Biochemist: The target is a putative pre-16S rRNA nuclease from Gammaproteobacteria, or possibly one domain of it: MVNILGIDYGEKYIGYAVGNDISLTSSTQGTIIYKNQKKLFQEIEDLVNEWEVKLIILGLPINMDDTESKMSKEVRGFKEKIEKSLNIECKLHDERLSSFEAKHQMDMIKKNKTQPNPGIDALAAKVILESWLREKSKNV

The starting design is a 93-residue minibinder: SAAYDKIKDAASDAAFDALADGNYDKDEQVKTIFGYLLQAIALGALTDDQKGFFRRLLLIVAYYDPENRDKLQKVASAVGNGDYDGIRAVINN

The predicted pose of the binder on its target:
């Protein structure tokens, strides 16, 4: 079993989710408020150490016509910096989410209805990670 | 602004409702989300942070709604590019 960290990179808020390659789900998620790059990398390193993360999946917000957006360029730069800083593999996952595997992910939202919503950034990270896990498991 | 923040919270709630398990009418929730986007644009040009929020929200909903996916993805792309005429054209089409 390998723990995997999904990241939804944003300028102000960074969403994260921790899941594994056995259950194909994520059960830990949250939001990091961007203050500066050093603190962001420290919070990510803390998550990596806490959960013994072996892989980071970083959402790539490429345009629908396959061209780079402003944000997708920033994400590619962030990937290079975090791999160098933390010495951990980081894979990009297309945020267009062309595959549809909705049924299994809906139960997490329903179960958390009595708590505050986790925020769109944390949900985005969960969706990015679970989309990648499902694509990997089907491998077709 | 306080008006934008209220719209943002309402759009976020509508997206969570569209994604919730059960008998939610996804088509109605998608229309509601588009309505909030148009309200936000009526307040003025979207900032980069506001474009990012709506683009991300629309793409998440598109992931879970194959019937509306093409429309949601087109609106999300137009939002990212600041193409307000494109947004209106796709929503009304």
């Amino acid at each position: 079993m390998v723990n995997i960290l999904g990241i939804d990179y944003g300028e102000k808020y960074i969403g994260y989710a921790v899941g594994n390659d056995i259950s194909l789900t994520s059960s830990t998620q949250g939001t990091i408020i961007y203050k500066n790059q050093k603190k962001l990398f420290q919070e990510i390193e803390d998550l990596v150490n806490e959960w013994e993360v072996k892989l980071i999946i970083l959402g790539l917000p490429i345009n629908m016509d396959d061209t780079e957006s402003k944000m997708s360029k920033e994400v590619r730069g962030f990937k290079e910096k975090i791999e160098k800083s933390l010495n951990i593999e980081c894979k990009l996952h297309d945020e267009r989410l062309s595959s549809f595997e909705a049924k299994h992910q809906m139960d997490m939202i329903k179960k958390n209805k009595t708590q505050p919503n986790p925020g769109i950034d944390a949900l985005a990270a969960k969706v990015i990670l679970e989309s990648w896990l499902r694509e990997k498991s089907k491998n077709v | 602004s306080a008006a934008y923040d209220k719209i943002k919270d309402a759009a976020s709630d509508a997206a969570f409702d569209a994604l919730a398990d059960g008998n939610y009418d996804k088509d109605e929730q998608v229309k509601t989300i588009f309505g909030y986007l148009l309200q936000a644009i009526a307040l003025g040009a979207l900032t980069d942070d506001q474009k990012g929020f709506f683009r991300r929200l629309l793409l998440i909903v598109a992931y879970y709604d194959p019937e509306n996916r093409d429309k949601l993805q087109k609106v999300a792309s137009a939002v990212g590019n600041g193409d307000y005429d494109g947004i209106r054209a796709v929503i009304n089409n």

What does the site look like?

Structural biologist: The target offers a hydrophobic helical face, with I120, L123, A124 and V127, beside the acidic D8, E95 and D121 and loops bearing M64 and L97. The binder lays helix 3 across this site, flanked by helices 1 and 4. All structures and outcomes here come from comparing computed models of the complex, and none is measured.

Biochemist: Each step builds on the best design so far, the parent. What does Y63→G/R69→W do to the start?

Structural biologist: Predicted binding is reduced. In the parent, Y63 on helix 3 rests against target L97, V127 and S131, and R69 on helix 4 meets target F100. The variant cannot be placed reliably. Glycine removes a broad ring and tends to loosen helices, while tryptophan trades charge for bulk, so either could be responsible.

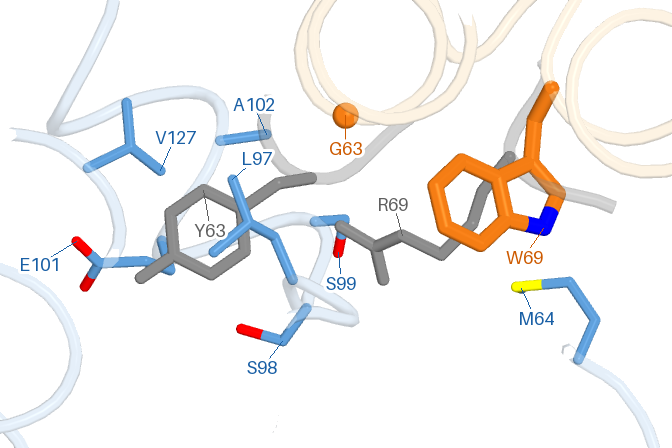
Y63→G/R69→W near target L97, S99 and V127, with old side chains in gray, new ones in orange and target residues in blue. Here and below, any dashes link polar atoms that lie close in one sampled model; the text counts only contacts that most of the models share.

Biochemist: And R56→D alone?

Structural biologist: That variant is less likely to bind, by the model. Binder R56, on helix 3, forms salt bridges with target D8 and D121 and lies against A124. The variant's arrangement is uncertain, but a short, negative side chain would presumably be repelled by those carboxylates.

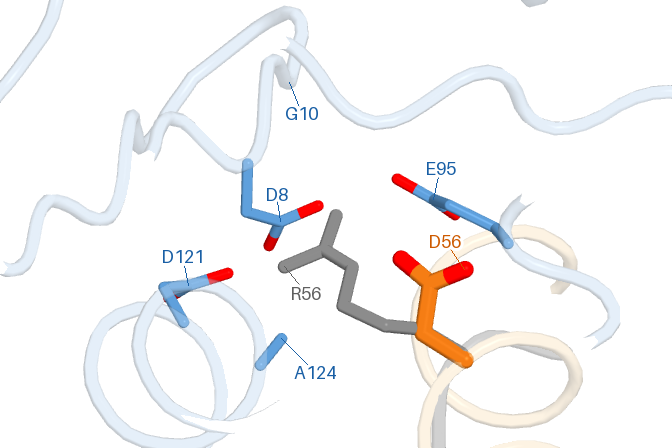
R56→D, overlaid on the parent's pose, with target D8, E95 and D121.

Biochemist: What about L59→R/A76→K?

Structural biologist: Predicted binding is greatly improved, and this becomes the parent. On helix 3, L59 only grazes target E95 and L97, whereas arginine packs against both and I128, and forms salt bridges with D8 and E95. On helix 4, K76 brushes target E95 and R96, where alanine has no lasting contact. Binder R56, A62 and R69 gain hydrogen bonds, while Q73 loses its own. Positive charge plausibly suits this acidic patch, but the step doesn't separate the substitutions.

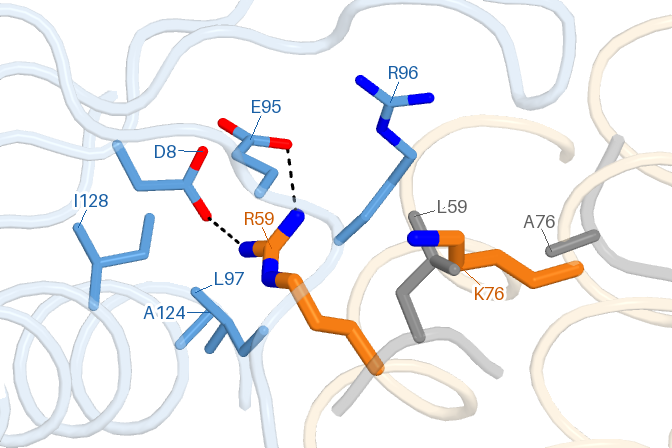
L59→R/A76→K with target D8, E95, R96, L97 and I128.

Biochemist: How does F16→D/F53→G fare on that parent?

Structural biologist: It is predicted to destabilize the complex severely. F16 on binder helix 1 sits against target P118, and F53 on helix 3 covers target I120. No dependable model of the variant emerges, though removing both rings probably strips away hydrophobic cover there.

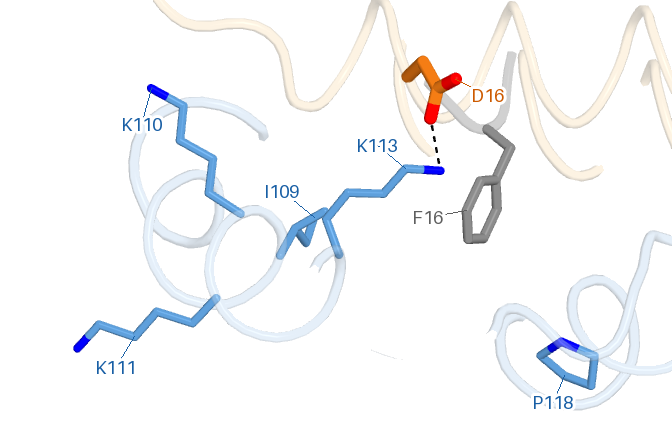
F16→D with target I109, K111 and P118.

Biochemist: And F16→L/Q73→R?

Structural biologist: Predicted binding is sharply reduced. The parent has F16 against target P118 and Q73, on helix 4, against target M64. Leucine stays hydrophobic but is smaller, and arginine adds length and charge. With the variant's position unresolved, I can't say which matters.

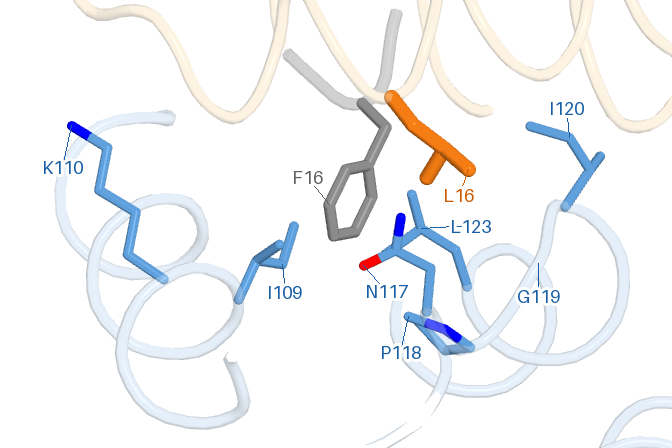
F16→L with target N117, P118, I120 and L123.

Biochemist: What happens with A20→F/Y63→Q?

Structural biologist: By the model, it is far less likely to bind. On helix 1, F20 packs against target I109 and N117, where alanine just skims I109. But Q63 only brushes target L97, S98, S99 and V127, all packing partners of the tyrosine. The binder shifts, and its F16, L19 and R59 lose their packing with target P118, I109 and L97, respectively. The new ring apparently fails to make up for these losses, and may contribute to the shift.

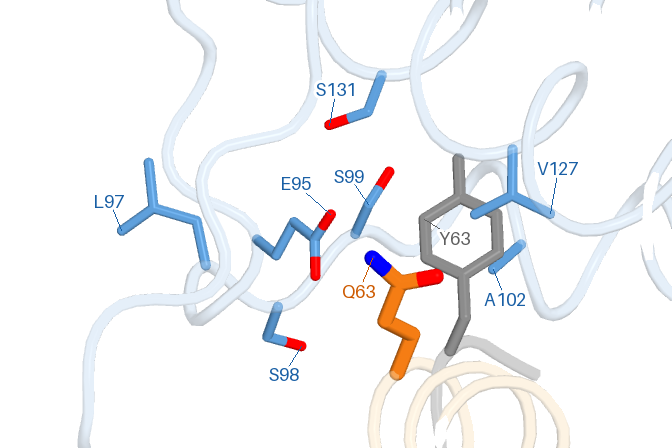
Y63→Q with target L97, S98, S99 and V127.

Biochemist: What does A45→K/N81→D give?

Structural biologist: Predicted binding is greatly reduced, with no trustworthy placement for the variant. Binder A45 is in a loop without a stable target contact, and N81 on helix 4 hardly reaches target N63. Both substitutions add a charge, but the contacts don't explain the result.

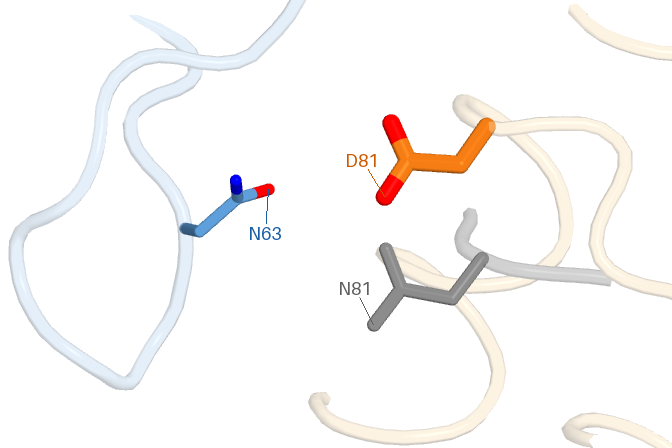
N81→D with target N63.

Biochemist: And R55→F/L57→Y?

Structural biologist: The pair is predicted to destabilize the complex strongly. Both sit on helix 3, where R55 forms a salt bridge with target E95 and L57 lightly touches target I120. Phenylalanine cannot keep that bridge, and tyrosine may be too large for its position, though the new geometry is uncertain.

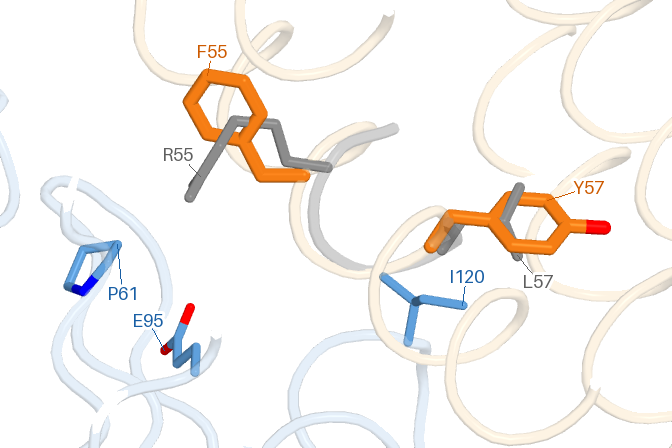
R55→F/L57→Y with target P61, E95 and I120.

Biochemist: How about R56→F/S77→I?

Structural biologist: This design is much less likely to bind, by the model, and finds no clear orientation. In this parent, R56 pairs with target D8 and D121 and hydrogen-bonds to the backbone of D8 and Y13. A phenyl ring can do neither job. On helix 4, isoleucine might also crowd target M64, which the small S77 lies against.

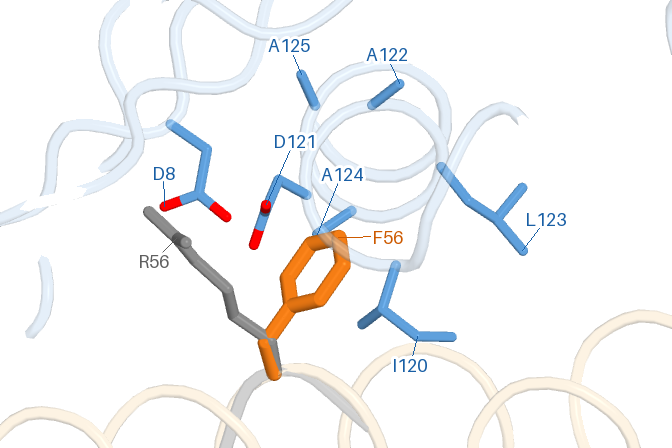
R56→F, overlaid on the parent's pose, with target D8, D121 and A124.

Biochemist: What of R56→H/Y64→Q?

Structural biologist: Predicted binding is reduced by a wide margin. Histidine is shorter than arginine and mostly neutral, so it is probably a poor partner for target D8 and D121. Helix 3 also gives up the Y64 ring, which lies against target Q105, M106 and V127. The new contacts can't be read reliably.

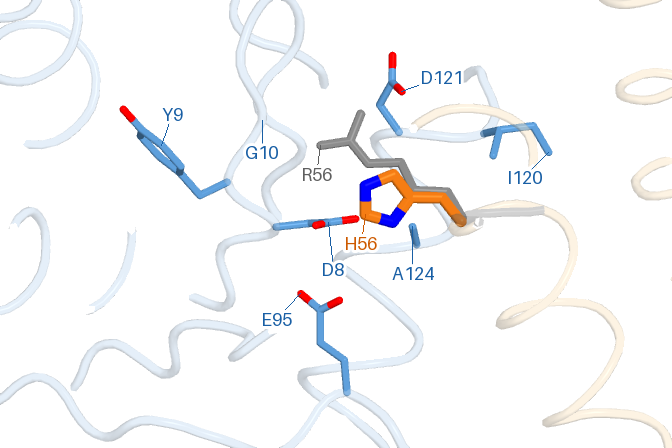
R56→H, overlaid on the parent's pose, with target D8, E95 and D121.

Biochemist: And K26→D/Y63→N?

Structural biologist: That is predicted to destabilize the complex greatly, leaving its geometry in doubt. K26, on binder helix 2, has no persistent target partner, whereas Y63 covers target L97, S98, S99 and V127. I suspect the lost ring, although each substitution at 63 so far has come with another change.

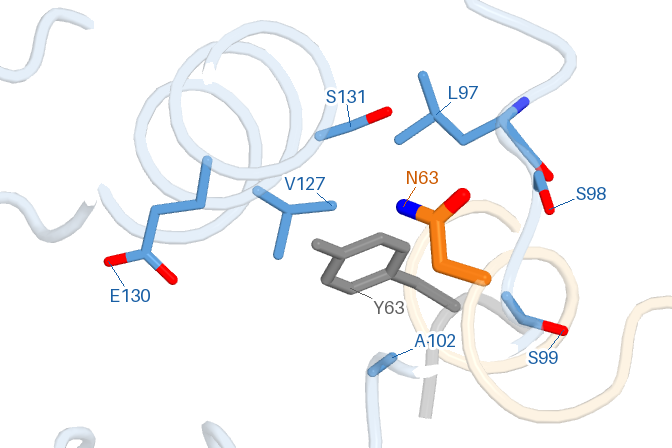
Y63→N, overlaid on the parent's pose, with target L97, S99 and V127.

Biochemist: What does D49→Y/A62→T do?

Structural biologist: Predicted binding is reduced. On helix 3, Y49 packs against target K12 and Y13, which aspartate only grazes, but T62 lacks the backbone hydrogen bond that A62 makes to target S99. Nearby packing is reshuffled: binder R59 trades target E95 and L97 for V127, and binder Y63 trades target L97 for Q105. That disturbance may outweigh the added contact.

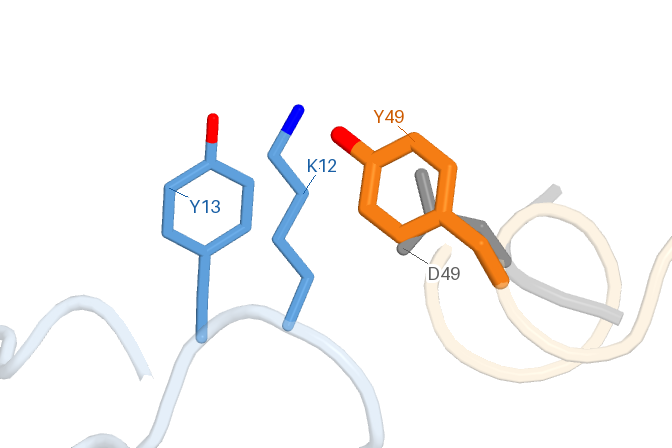
D49→Y with target K12 and Y13.

Biochemist: And F16→W/R56→I?

Structural biologist: The variant is far less likely to bind, by the model, and its placement is unreliable. Tryptophan enlarges the ring that meets target P118, while isoleucine offers no charge to target D8 and D121. Losing that charge pairing would fit the results with aspartate, phenylalanine and histidine too.

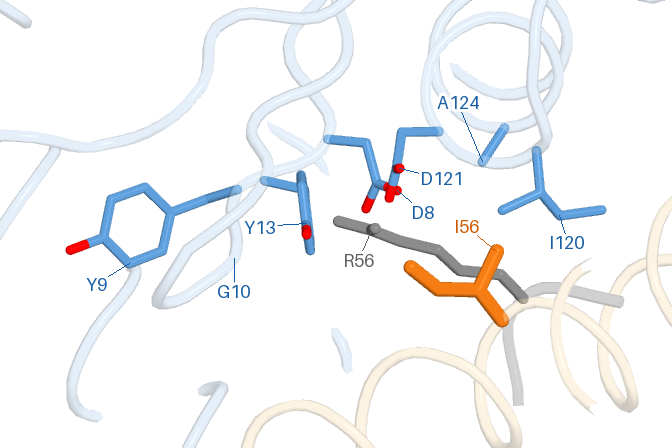
R56→I with target D8, Y13, D121 and A124.

Biochemist: How does F53→I/K76→H compare?

Structural biologist: Predicted binding is heavily reduced. The β-branched isoleucine may cover target I120 less well than F53 does, and histidine largely removes the positive charge near target E95. Without a credible structure for the variant, both remain guesses.

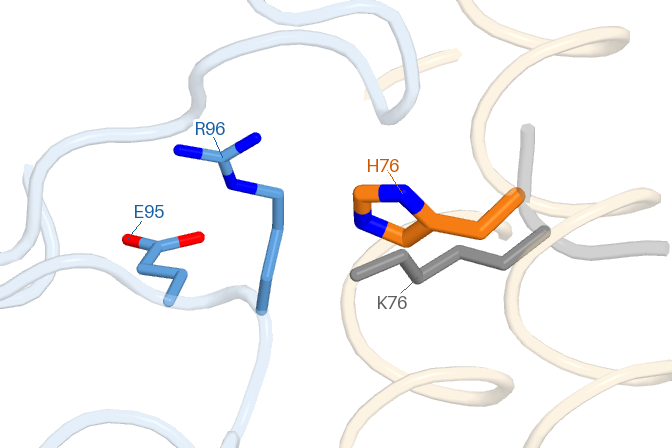
K76→H with target E95 and R96.

Biochemist: What about A15→V/L57→V?

Structural biologist: It is predicted to stabilize the complex greatly, and both substitutions join R59 and K76 in the new parent. A15 on helix 1 has no consistent contact and L57 on helix 3 only skims target I120, but both valines pack against I120. One side chain grows and the other shrinks, which suggests a closer fit around that residue, though neither is tested alone. The gain comes despite binder R55 losing its salt bridge with target E95.

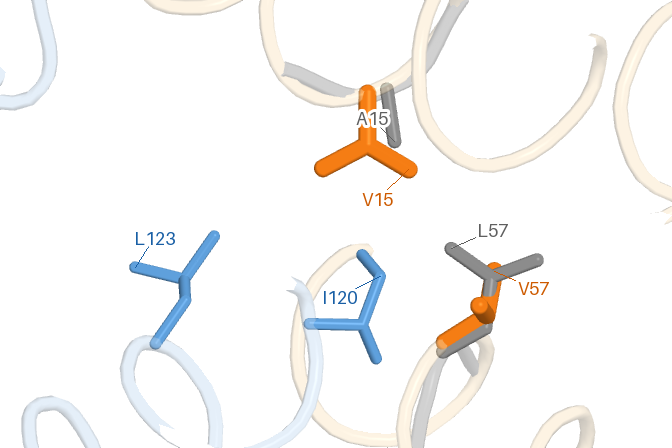
A15→V/L57→V with target I120 and L123.

Biochemist: And R59→K/I60→F?

Structural biologist: By the model, that is much less likely to bind, with no settled arrangement. R59 bridges to target D8 and E95, while its neighbour I60 nestles among target I120, L123 and A124. Lysine keeps the charge but changes reach and hydrogen bonding, and phenylalanine may overfill the isoleucine's space.

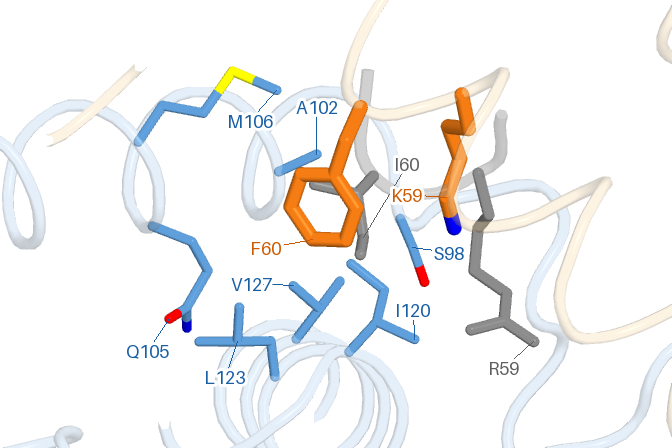
R59→K/I60→F with target M106, I120, L123 and V127.

Biochemist: What does R59→L do by itself?

Structural biologist: Predicted binding is improved, so the starting leucine is restored and kept. It gives up the salt bridges to target D8 and E95, but still packs against E95, L97 and I128 and adds V127. Binder R55 now pairs with target D8 and hydrogen-bonds to the Y9 backbone, and binder D48 pairs with target K70, although binder A62 and Y63 lose contacts around target S99 and F100. Leucine seems to suit the hydrophobic edge while R55 takes over the charge pairing. This hints that K76 drove the earlier L59→R/A76→K gain, but the background has changed since.

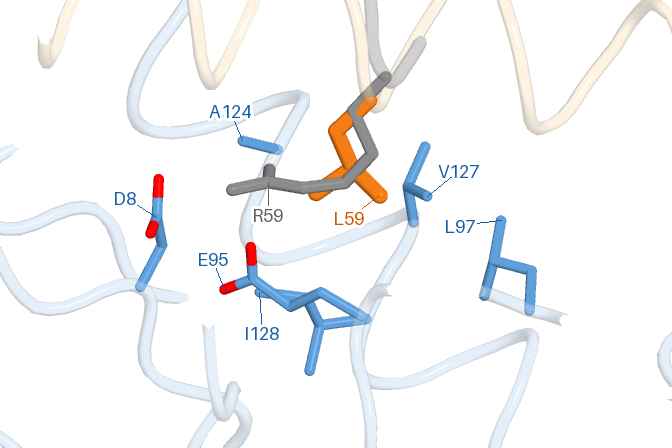
R59→L with target D8, E95, L97, V127 and I128.

Biochemist: Which design ranks highest overall?

Structural biologist: The one carrying A15→V/L57→V/A76→K, whose predicted binding is greatly improved over the start: SAAYDKIKDAASDAVFDALADGNYDKDEQVKTIFGYLLQAIALGALTDDQKGFFRRVLLIVAYYDPENRDKLQKVKSAVGNGDYDGIRAVINN

Its interface is modelled with confidence, and binder R55 and K76 both form salt bridges with target E95.

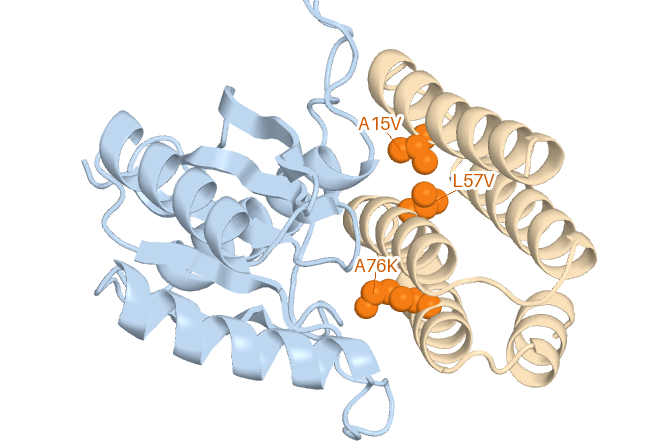
The whole final complex, with the target in pale blue, the binder in pale orange and side chains that differ from the start as orange spheres.

Biochemist: So what does this target want from a binder?

Structural biologist: The predictions favor positive charge facing target D8, E95 and D121. The clearest case is binder R56, supported by R55 and K76. They also favor closely fitted hydrophobic residues around target I120: valines at binder 15 and 57, phenylalanines at 16 and 53, and isoleucine at 60. Toward target L97 and V127, they favor tyrosine at binder 63 and, in the final background, leucine over arginine at 59. Binder Q73 and S77 hold helix 4 against target M64.

The models argue against replacing binder R56, removing the rings at 16, 53 or 63, or putting aromatic bulk at 57 or 60. They also discourage adding peripheral contacts at the expense of central packing. Apart from R56→D and R59→L, the evidence comes from paired substitutions, so the preferences at individual positions remain inferences.